The target is tumor necrosis factor alpha-induced protein 8, and the site is a mostly helical surface with an adjoining loop. The binder is a nanobody of 122 residues, numbered sequentially along its chain rather than by an antibody scheme.

Target sequence: MHSEAEESKEVATDVFNSKNLAVQAQKKILGKMVSKSIATTLIDDTSSEVLDELYRVTREYTQNKKEAEKIIKNLIKTVIKLAILYRNNQFNQDELALMEKFKKKVHQLAMTVVSFHQVDYTFDRNVLSRLLNECREMLHQIIQRHLTAKSHGRVNNVFDHFSDCEFLAALYNPFGNFKPHLQKLCDGINKMLDEENI

Starting nanobody: QVQLVESGGGSVQPGGSLRLSCVVSGYDISILAYGWFRQVPGKGLEWVSGIQTKSSTTYYADSVKGRFTISQDNAKNTVYLQMNSLKPEDTAMYYCAALPLNQGSGISAVYWGKGTQVTVSS

In silico complex, binder last:
Amino acid sequence: MHSEAEESKEVATDVFNSKNLAVQAQKKILGKMVSKSIATTLIDDTSSEVLDELYRVTREYTQNKKEAEKIIKNLIKTVIKLAILYRNNQFNQDELALMEKFKKKVHQLAMTVVSFHQVDYTFDRNVLSRLLNECREMLHQIIQRHLTAKSHGRVNNVFDHFSDCEFLAALYNPFGNFKPHLQKLCDGINKMLDEENI
Amino acid sequence: QVQLVESGGGSVQPGGSLRLSCVVSGYDISILAYGWFRQVPGKGLEWVSGIQTKSSTTYYADSVKGRFTISQDNAKNTVYLQMNSLKPEDTAMYYCAALPLNQGSGISAVYWGKGTQVTVSS
């Protein structure tokens, strides 16, 4: 198969695979760290399905494959770095307490995303935007001692997109193009809720 | 600070009944709707029932119609879920949710309780 033909057929070559990106990012980040105790992939299959659907929604909404890839790559890098810091016991007592609050807020966010799909007349874009921004604020505080301004920029790039009320309204529009994507996203989030015991 | 507190969960045999309560406290707010959701092992979060506070219109998931009844007492900011003819598949952590009325430019939040466990087994 010739690489030139693949580049000229964007639809035929647009196979975004967040699992492969996560494995590559994890290897690169771990290669820079002394610890080699983490042998398992930090982003599992269920999380990869959600990330792939977030990519598809983002690409469709932005009409910009490059920007969509950037947003999802930044999310993946952020999750991996956070997981590595946690597993290597790098967080102090205050940061661990904040991590527990953050986990609870993410659980609340997940339930709210799914509930607005299941009971669509309750949907409120401002509620989701606020929850996402609360998560953003906690995440900035958690990583402040450990990561650089570049990582804070990645967090902002991700949350600027997902907390945008016009994006959220488009995603939940029952007459819009995103209804099948929202269903798949919620199915994946429900699997995460079941498997992670939030 | 707004809090939702569920109560009334427990263990029962198949065919039994339980009544869940959810009390909203903290400060005076107008609630648009209440909902019951459950987190079922292997299935994730599942909507169970809802009630609109002004109309008292009730809604049920197909899996619970005829067995569960949602009701409210707006004077006490309380919603109830009467669960009859319980089955092993009703085993779940049950969550109360409230959507406050937020007109204009204010920020709304869905409020969630901590959950109450319901276990149906012989």

All structures and effects are computed rather than measured, with each outcome drawn from a comparison of predicted interfaces. Each round mutates the best design so far, called the template.

At the start, the nanobody's framework supplies much of the interface. Its Phe37, Leu45, Trp47 and Trp112 cover a target patch that includes Met111, Val114, Ser115, Gln118 and Val119. In the binder's CDR3 loop, Leu99 rests on target Thr122, Ile107 on Arg130, and Val110 on Thr112 and Phe116.

The first round makes Ser108Val in CDR3, where the serine lightly brushes target Asp124 and Val127. If tested, this variant is expected to come out ahead of the starting design, and it becomes the template. The valine keeps only a faint contact with Val127. A small nonpolar side chain may suit that neighbour better than a hydroxyl does.

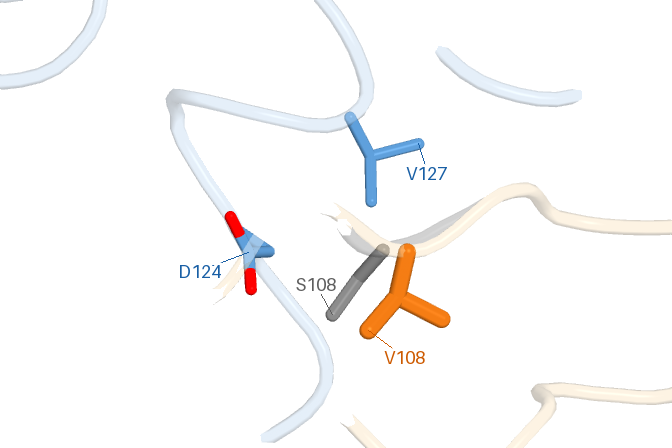
Ser108Val is shown with the old side chain in gray, the new one in orange, and target Asp124 and Val127 in blue. Dashes in these pictures mark polar contacts in a single prediction; some don't hold up in repeat predictions, and the text doesn't count them.

Tyr59Thr changes a CDR2 residue that grazes target Tyr121. The prediction is a probable gain in affinity, and the mutation is carried forward. Threonine touches Tyr121 just as lightly, while binder Leu99 regains its packing on target Thr122, which had lapsed in the template. The benefit may be indirect, since the local contact does not explain it.

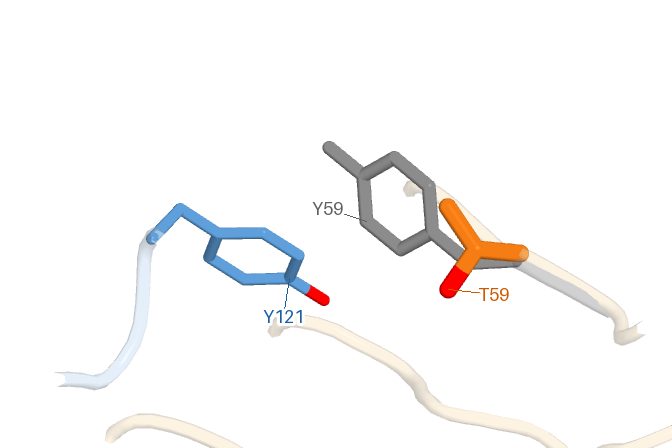
Tyr59Thr is shown with target Tyr121.

Val110His replaces the CDR3 valine that lies against target Thr112 and Phe116. Predicted binding suffers greatly, and the template is retained. The variant cannot be placed reliably on the target, so there are no new contacts to read. One possibility is that the polar imidazole is poorly accommodated where a hydrocarbon side chain met the phenyl ring.

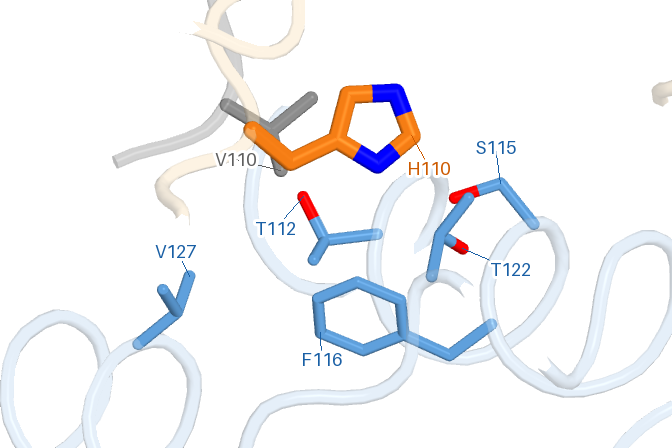
Val110His is shown with target Thr112, Ser115, Phe116, Thr122 and Val127.

Val108Glu puts an acid in place of a valine that skims target Val127 and Arg130. It amounts to a severe downgrade to modelled binding and is not kept. No dependable arrangement of the complex emerges. Although a salt bridge with Arg130 is conceivable, the cost of stripping water from a carboxylate beside Val127 may outweigh it.

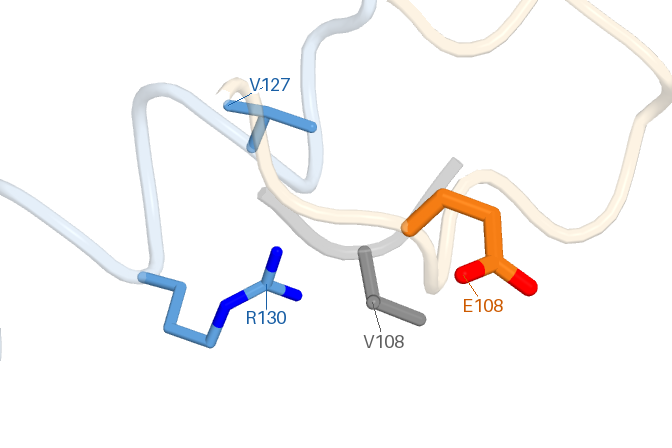
Val108Glu is shown with target Val127 and Arg130.

Val110Leu lengthens the binder side chain that sits on target Thr112 and Phe116. The variant behaves in prediction as a binder about equivalent to the template, which keeps its valine. Leucine preserves both contacts and makes a backbone hydrogen bond to target Gln108, while binder Leu99 loses its packing on Thr122. The position appears to accept a larger nonpolar group, with the gain and loss perhaps cancelling.

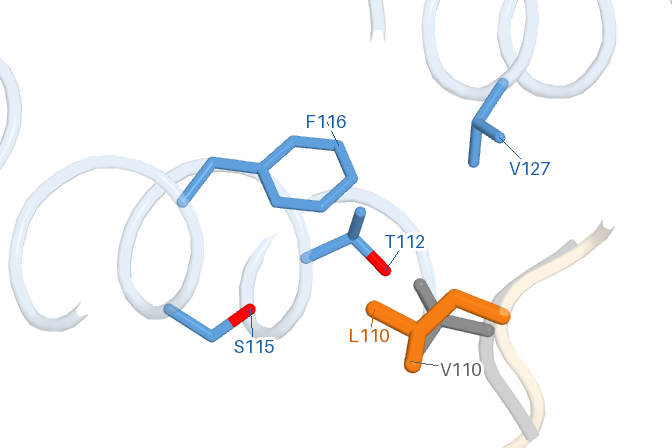
Val110Leu is shown with target Thr112, Ser115, Phe116 and Val127.

Gln52Tyr alters a CDR2 glutamine in marginal contact with target Tyr121. In a test, it would be expected to fall behind the template, so the glutamine stays. The new tyrosine finds no consistent partner on the target. Two aromatic rings stack only when the geometry allows, and the flexible amide may fit this edge of the site more easily.

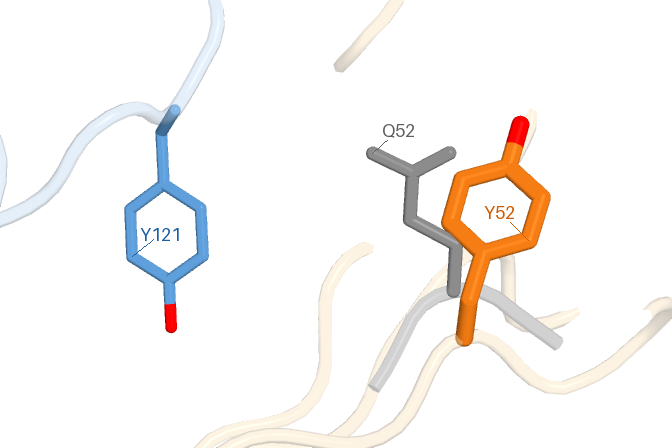
Gln52Tyr is shown with target Tyr121.

Ile107Trp enlarges a CDR3 residue that, in the current template, only just reaches target Arg130. The computed result points to a large loss in affinity, and the mutation is dropped. Tryptophan makes no more of Arg130 than isoleucine does, and binder Leu99 comes away from target Thr122. The bulky indole may disturb the loop without adding useful contact.

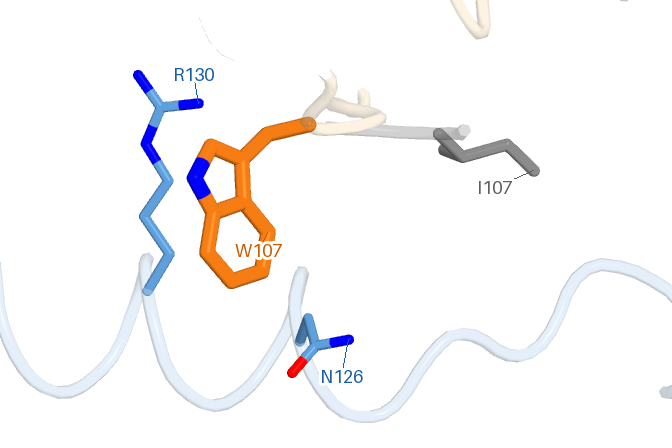
Ile107Trp is shown with target Asn126 and Arg130, with the old binder laid onto the new pose.

Ala109Asn changes a CDR3 alanine that lightly touches target Val127. Modelled binding suffers badly, and the alanine is retained. Asparagine instead brushes target Arg130 and Leu131 and forms no hydrogen bond across the interface. A larger, polar group with no partner may be hard to fit into this part of the loop.

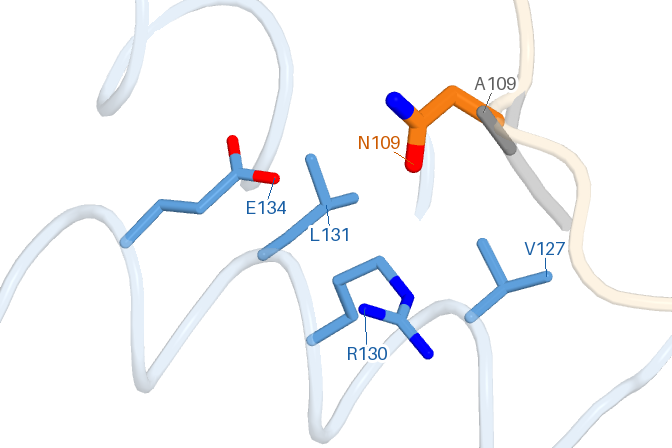
Ala109Asn is shown with target Val127, Arg130, Leu131 and Glu134.

Val110Glu introduces a charge where the binder's valine meets target Thr112 and Phe116. This is a steep downgrade to predicted binding, and the template stands. The complex has no trustworthy modelled structure. The likely difficulty is that a carboxylate gives up its water and gets little in return from a largely nonpolar surface.

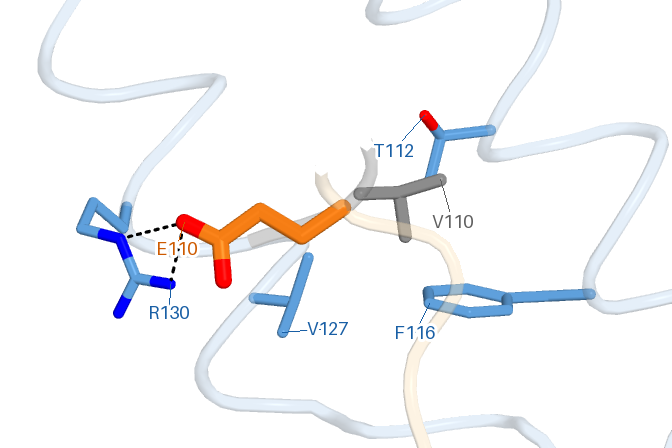
Val110Glu is shown with target Thr112, Phe116, Val127 and Arg130.

Val110Gln places a neutral amide at the same position, again replacing the valine against target Thr112 and Phe116. The variant is computed to be a heavily compromised binder and is set aside. Glutamine still lies against Phe116 but no longer against Thr112. Because it is uncharged and close in size to the tolerated leucine, polarity itself seems to be the problem.

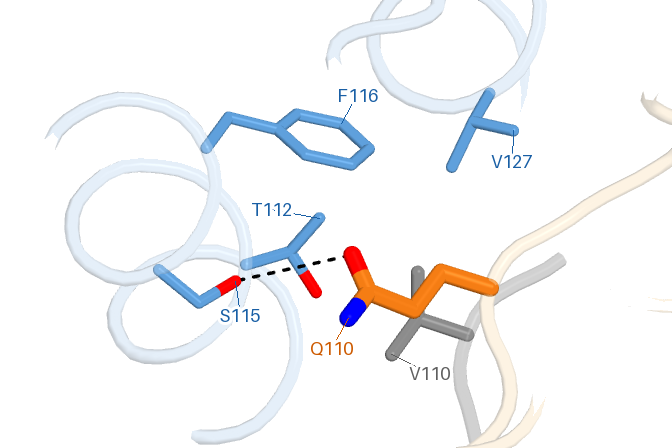
Val110Gln is shown with target Thr112, Ser115, Phe116 and Val127.

The next round combines Val108Ile and Val110Thr. Binder Val108 grazes target Val127 and Arg130, and Val110 rests on Thr112 and Phe116. If tested, the pair is expected to come out far behind the template, and neither mutation is kept. Ile108 has faint contacts with target Asp124, Val127 and Arg130, while Thr110 makes a backbone hydrogen bond to Gln108 but loses both packing contacts. A penalty for trading a methyl for a hydroxyl would match the other polar residues at position 110, although the two mutations cannot be separated.

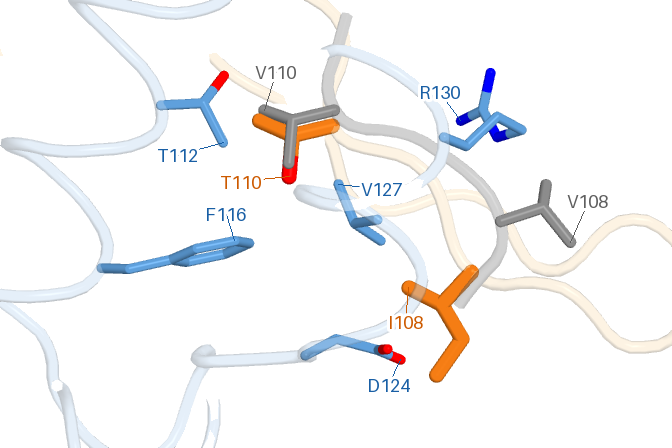
Val108Ile and Val110Thr are shown with target Thr112, Phe116, Asp124, Val127 and Arg130.

Leu99Gln and Val110Phe are also made together, replacing the leucine on target Thr122 and the valine on Thr112 and Phe116. The prediction reads as a probable gain in affinity, and both enter the template. Gln99 forms a hydrogen bond to the backbone of Thr122, and Phe110 sits against Phe116 without the packing on Thr112. The amide may anchor the loop while the aromatic pair keeps the contact nonpolar, but neither mutation is tried alone, so the credit belongs to the combination.

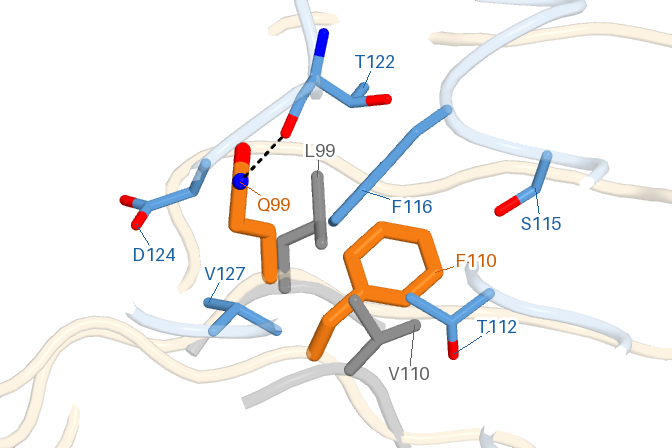
Leu99Gln and Val110Phe are shown with target Thr112, Ser115, Phe116, Thr122, Asp124 and Val127.

Ile107Pro replaces the CDR3 isoleucine at the fringe of target Arg130. Predicted binding suffers, and the isoleucine remains. Proline actually packs more fully against Arg130, so the contacts do not account for the loss. Its ring restricts the backbone and removes an amide hydrogen, which may strain the loop.

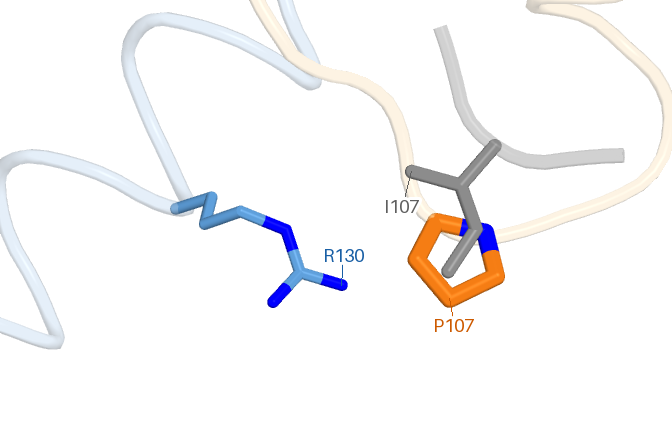
Ile107Pro is shown with target Arg130.

Gly50Glu and Val108Tyr change two loops at once. In this template, CDR2 Gly50 just reaches target Tyr121, and the backbone of CDR3 Val108 is hydrogen bonded to target Arg130. Together they are a major downgrade to computed binding and are discarded. Glu50 packs against Tyr121 and hydrogen bonds to it, and binder Tyr95 gains contact with target His107. However, Tyr108 only skims Asp124 and Val127, and both the bond to Arg130 and that from binder Gln99 to Thr122 disappear. The CDR3 losses may outweigh the new contacts, though either mutation could be responsible.

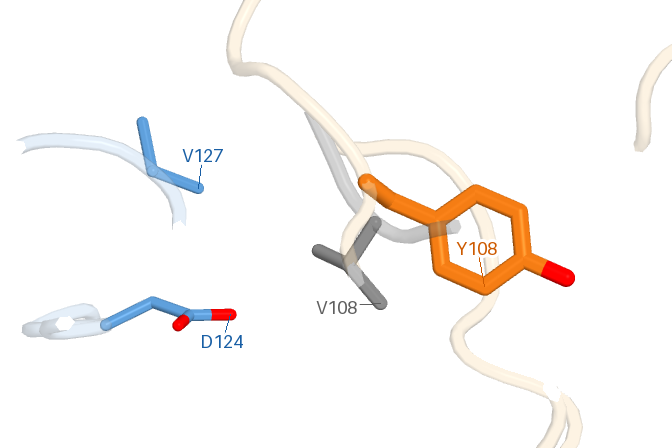
Val108Tyr is shown with target Asp124 and Val127.

Gln52Met changes the CDR2 glutamine, which now lies against target Tyr121. The variant behaves in prediction as a severely compromised binder, and the template is unchanged. No reliable binding orientation is found. Methionine is similar in length to glutamine, so this result and the earlier tyrosine suggest that the amide matters, although no hydrogen bond to the target explains why.

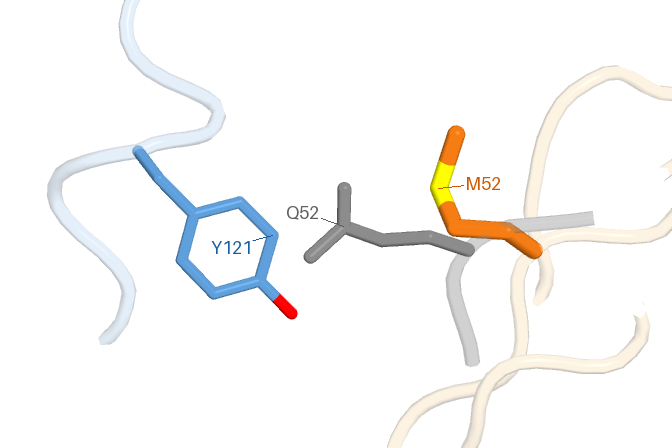
Gln52Met is shown with target Tyr121.

Val108Arg puts a long, positive side chain on the binder residue whose backbone bonds to target Arg130. If tested, it is expected to trail the template by a wide margin, so the valine is kept. The nanobody shifts on the target, Arg108 merely brushes Asp124 and Val127, and the hydrogen bonds to target Arg130 and Thr122 are lost. With both charges faring poorly here, the position probably prefers a compact, nonpolar residue.

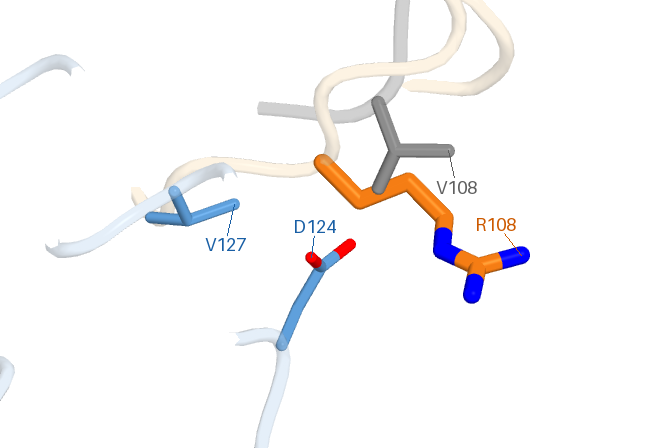
Val108Arg is shown with target Asp124 and Val127.

The best design overall carries Tyr59Thr, Leu99Gln, Ser108Val and Val110Phe. It is predicted to bind far better than the starting nanobody, and its interface is modelled with confidence.

Final nanobody: QVQLVESGGGSVQPGGSLRLSCVVSGYDISILAYGWFRQVPGKGLEWVSGIQTKSSTTTYADSVKGRFTISQDNAKNTVYLQMNSLKPEDTAMYYCAAQPLNQGSGIVAFYWGKGTQVTVSS

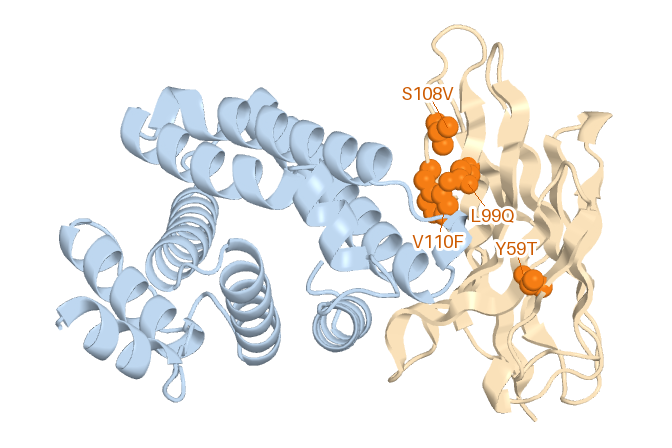
The whole final complex is shown with the target in pale blue, the binder in pale orange, and the side chains that differ from the start as orange spheres.

The predictions favor a binder that covers this helical site with nonpolar and aromatic framework residues. Binder Phe37 and Trp47 meet target Ser115, Gln118 and Val119, while Leu45, Tyr95 and Trp112 gather around Met111, and Gln39 rests on Leu193. Hydrogen bonds link the backbones of binder Gly42, Leu45 and Trp47 to target Asp194, Asn190 and Gln118, and Trp112 to Thr112. None of these positions is varied, so their importance is inferred from the structures alone.

In CDR3, the predictions favor a hydrophobic side chain at position 110 facing target Phe116. Valine and leucine serve about equally, and the best result pairs phenylalanine with a glutamine at 99 that reaches the backbone of target Thr122. Valine is preferred at 108, where the backbone bonds to target Arg130, flanked by isoleucine at 107 and alanine at 109. In CDR2, near target Tyr121, they favor glutamine at 52 and threonine over tyrosine at 59.

The changes they disfavor are polar or charged residues at 110, either charge at 108, asparagine at 109, tryptophan or proline at 107, and tyrosine or methionine at 52. Light contact with this target does not make a position free to change, and a new contact is not enough by itself to improve predicted binding.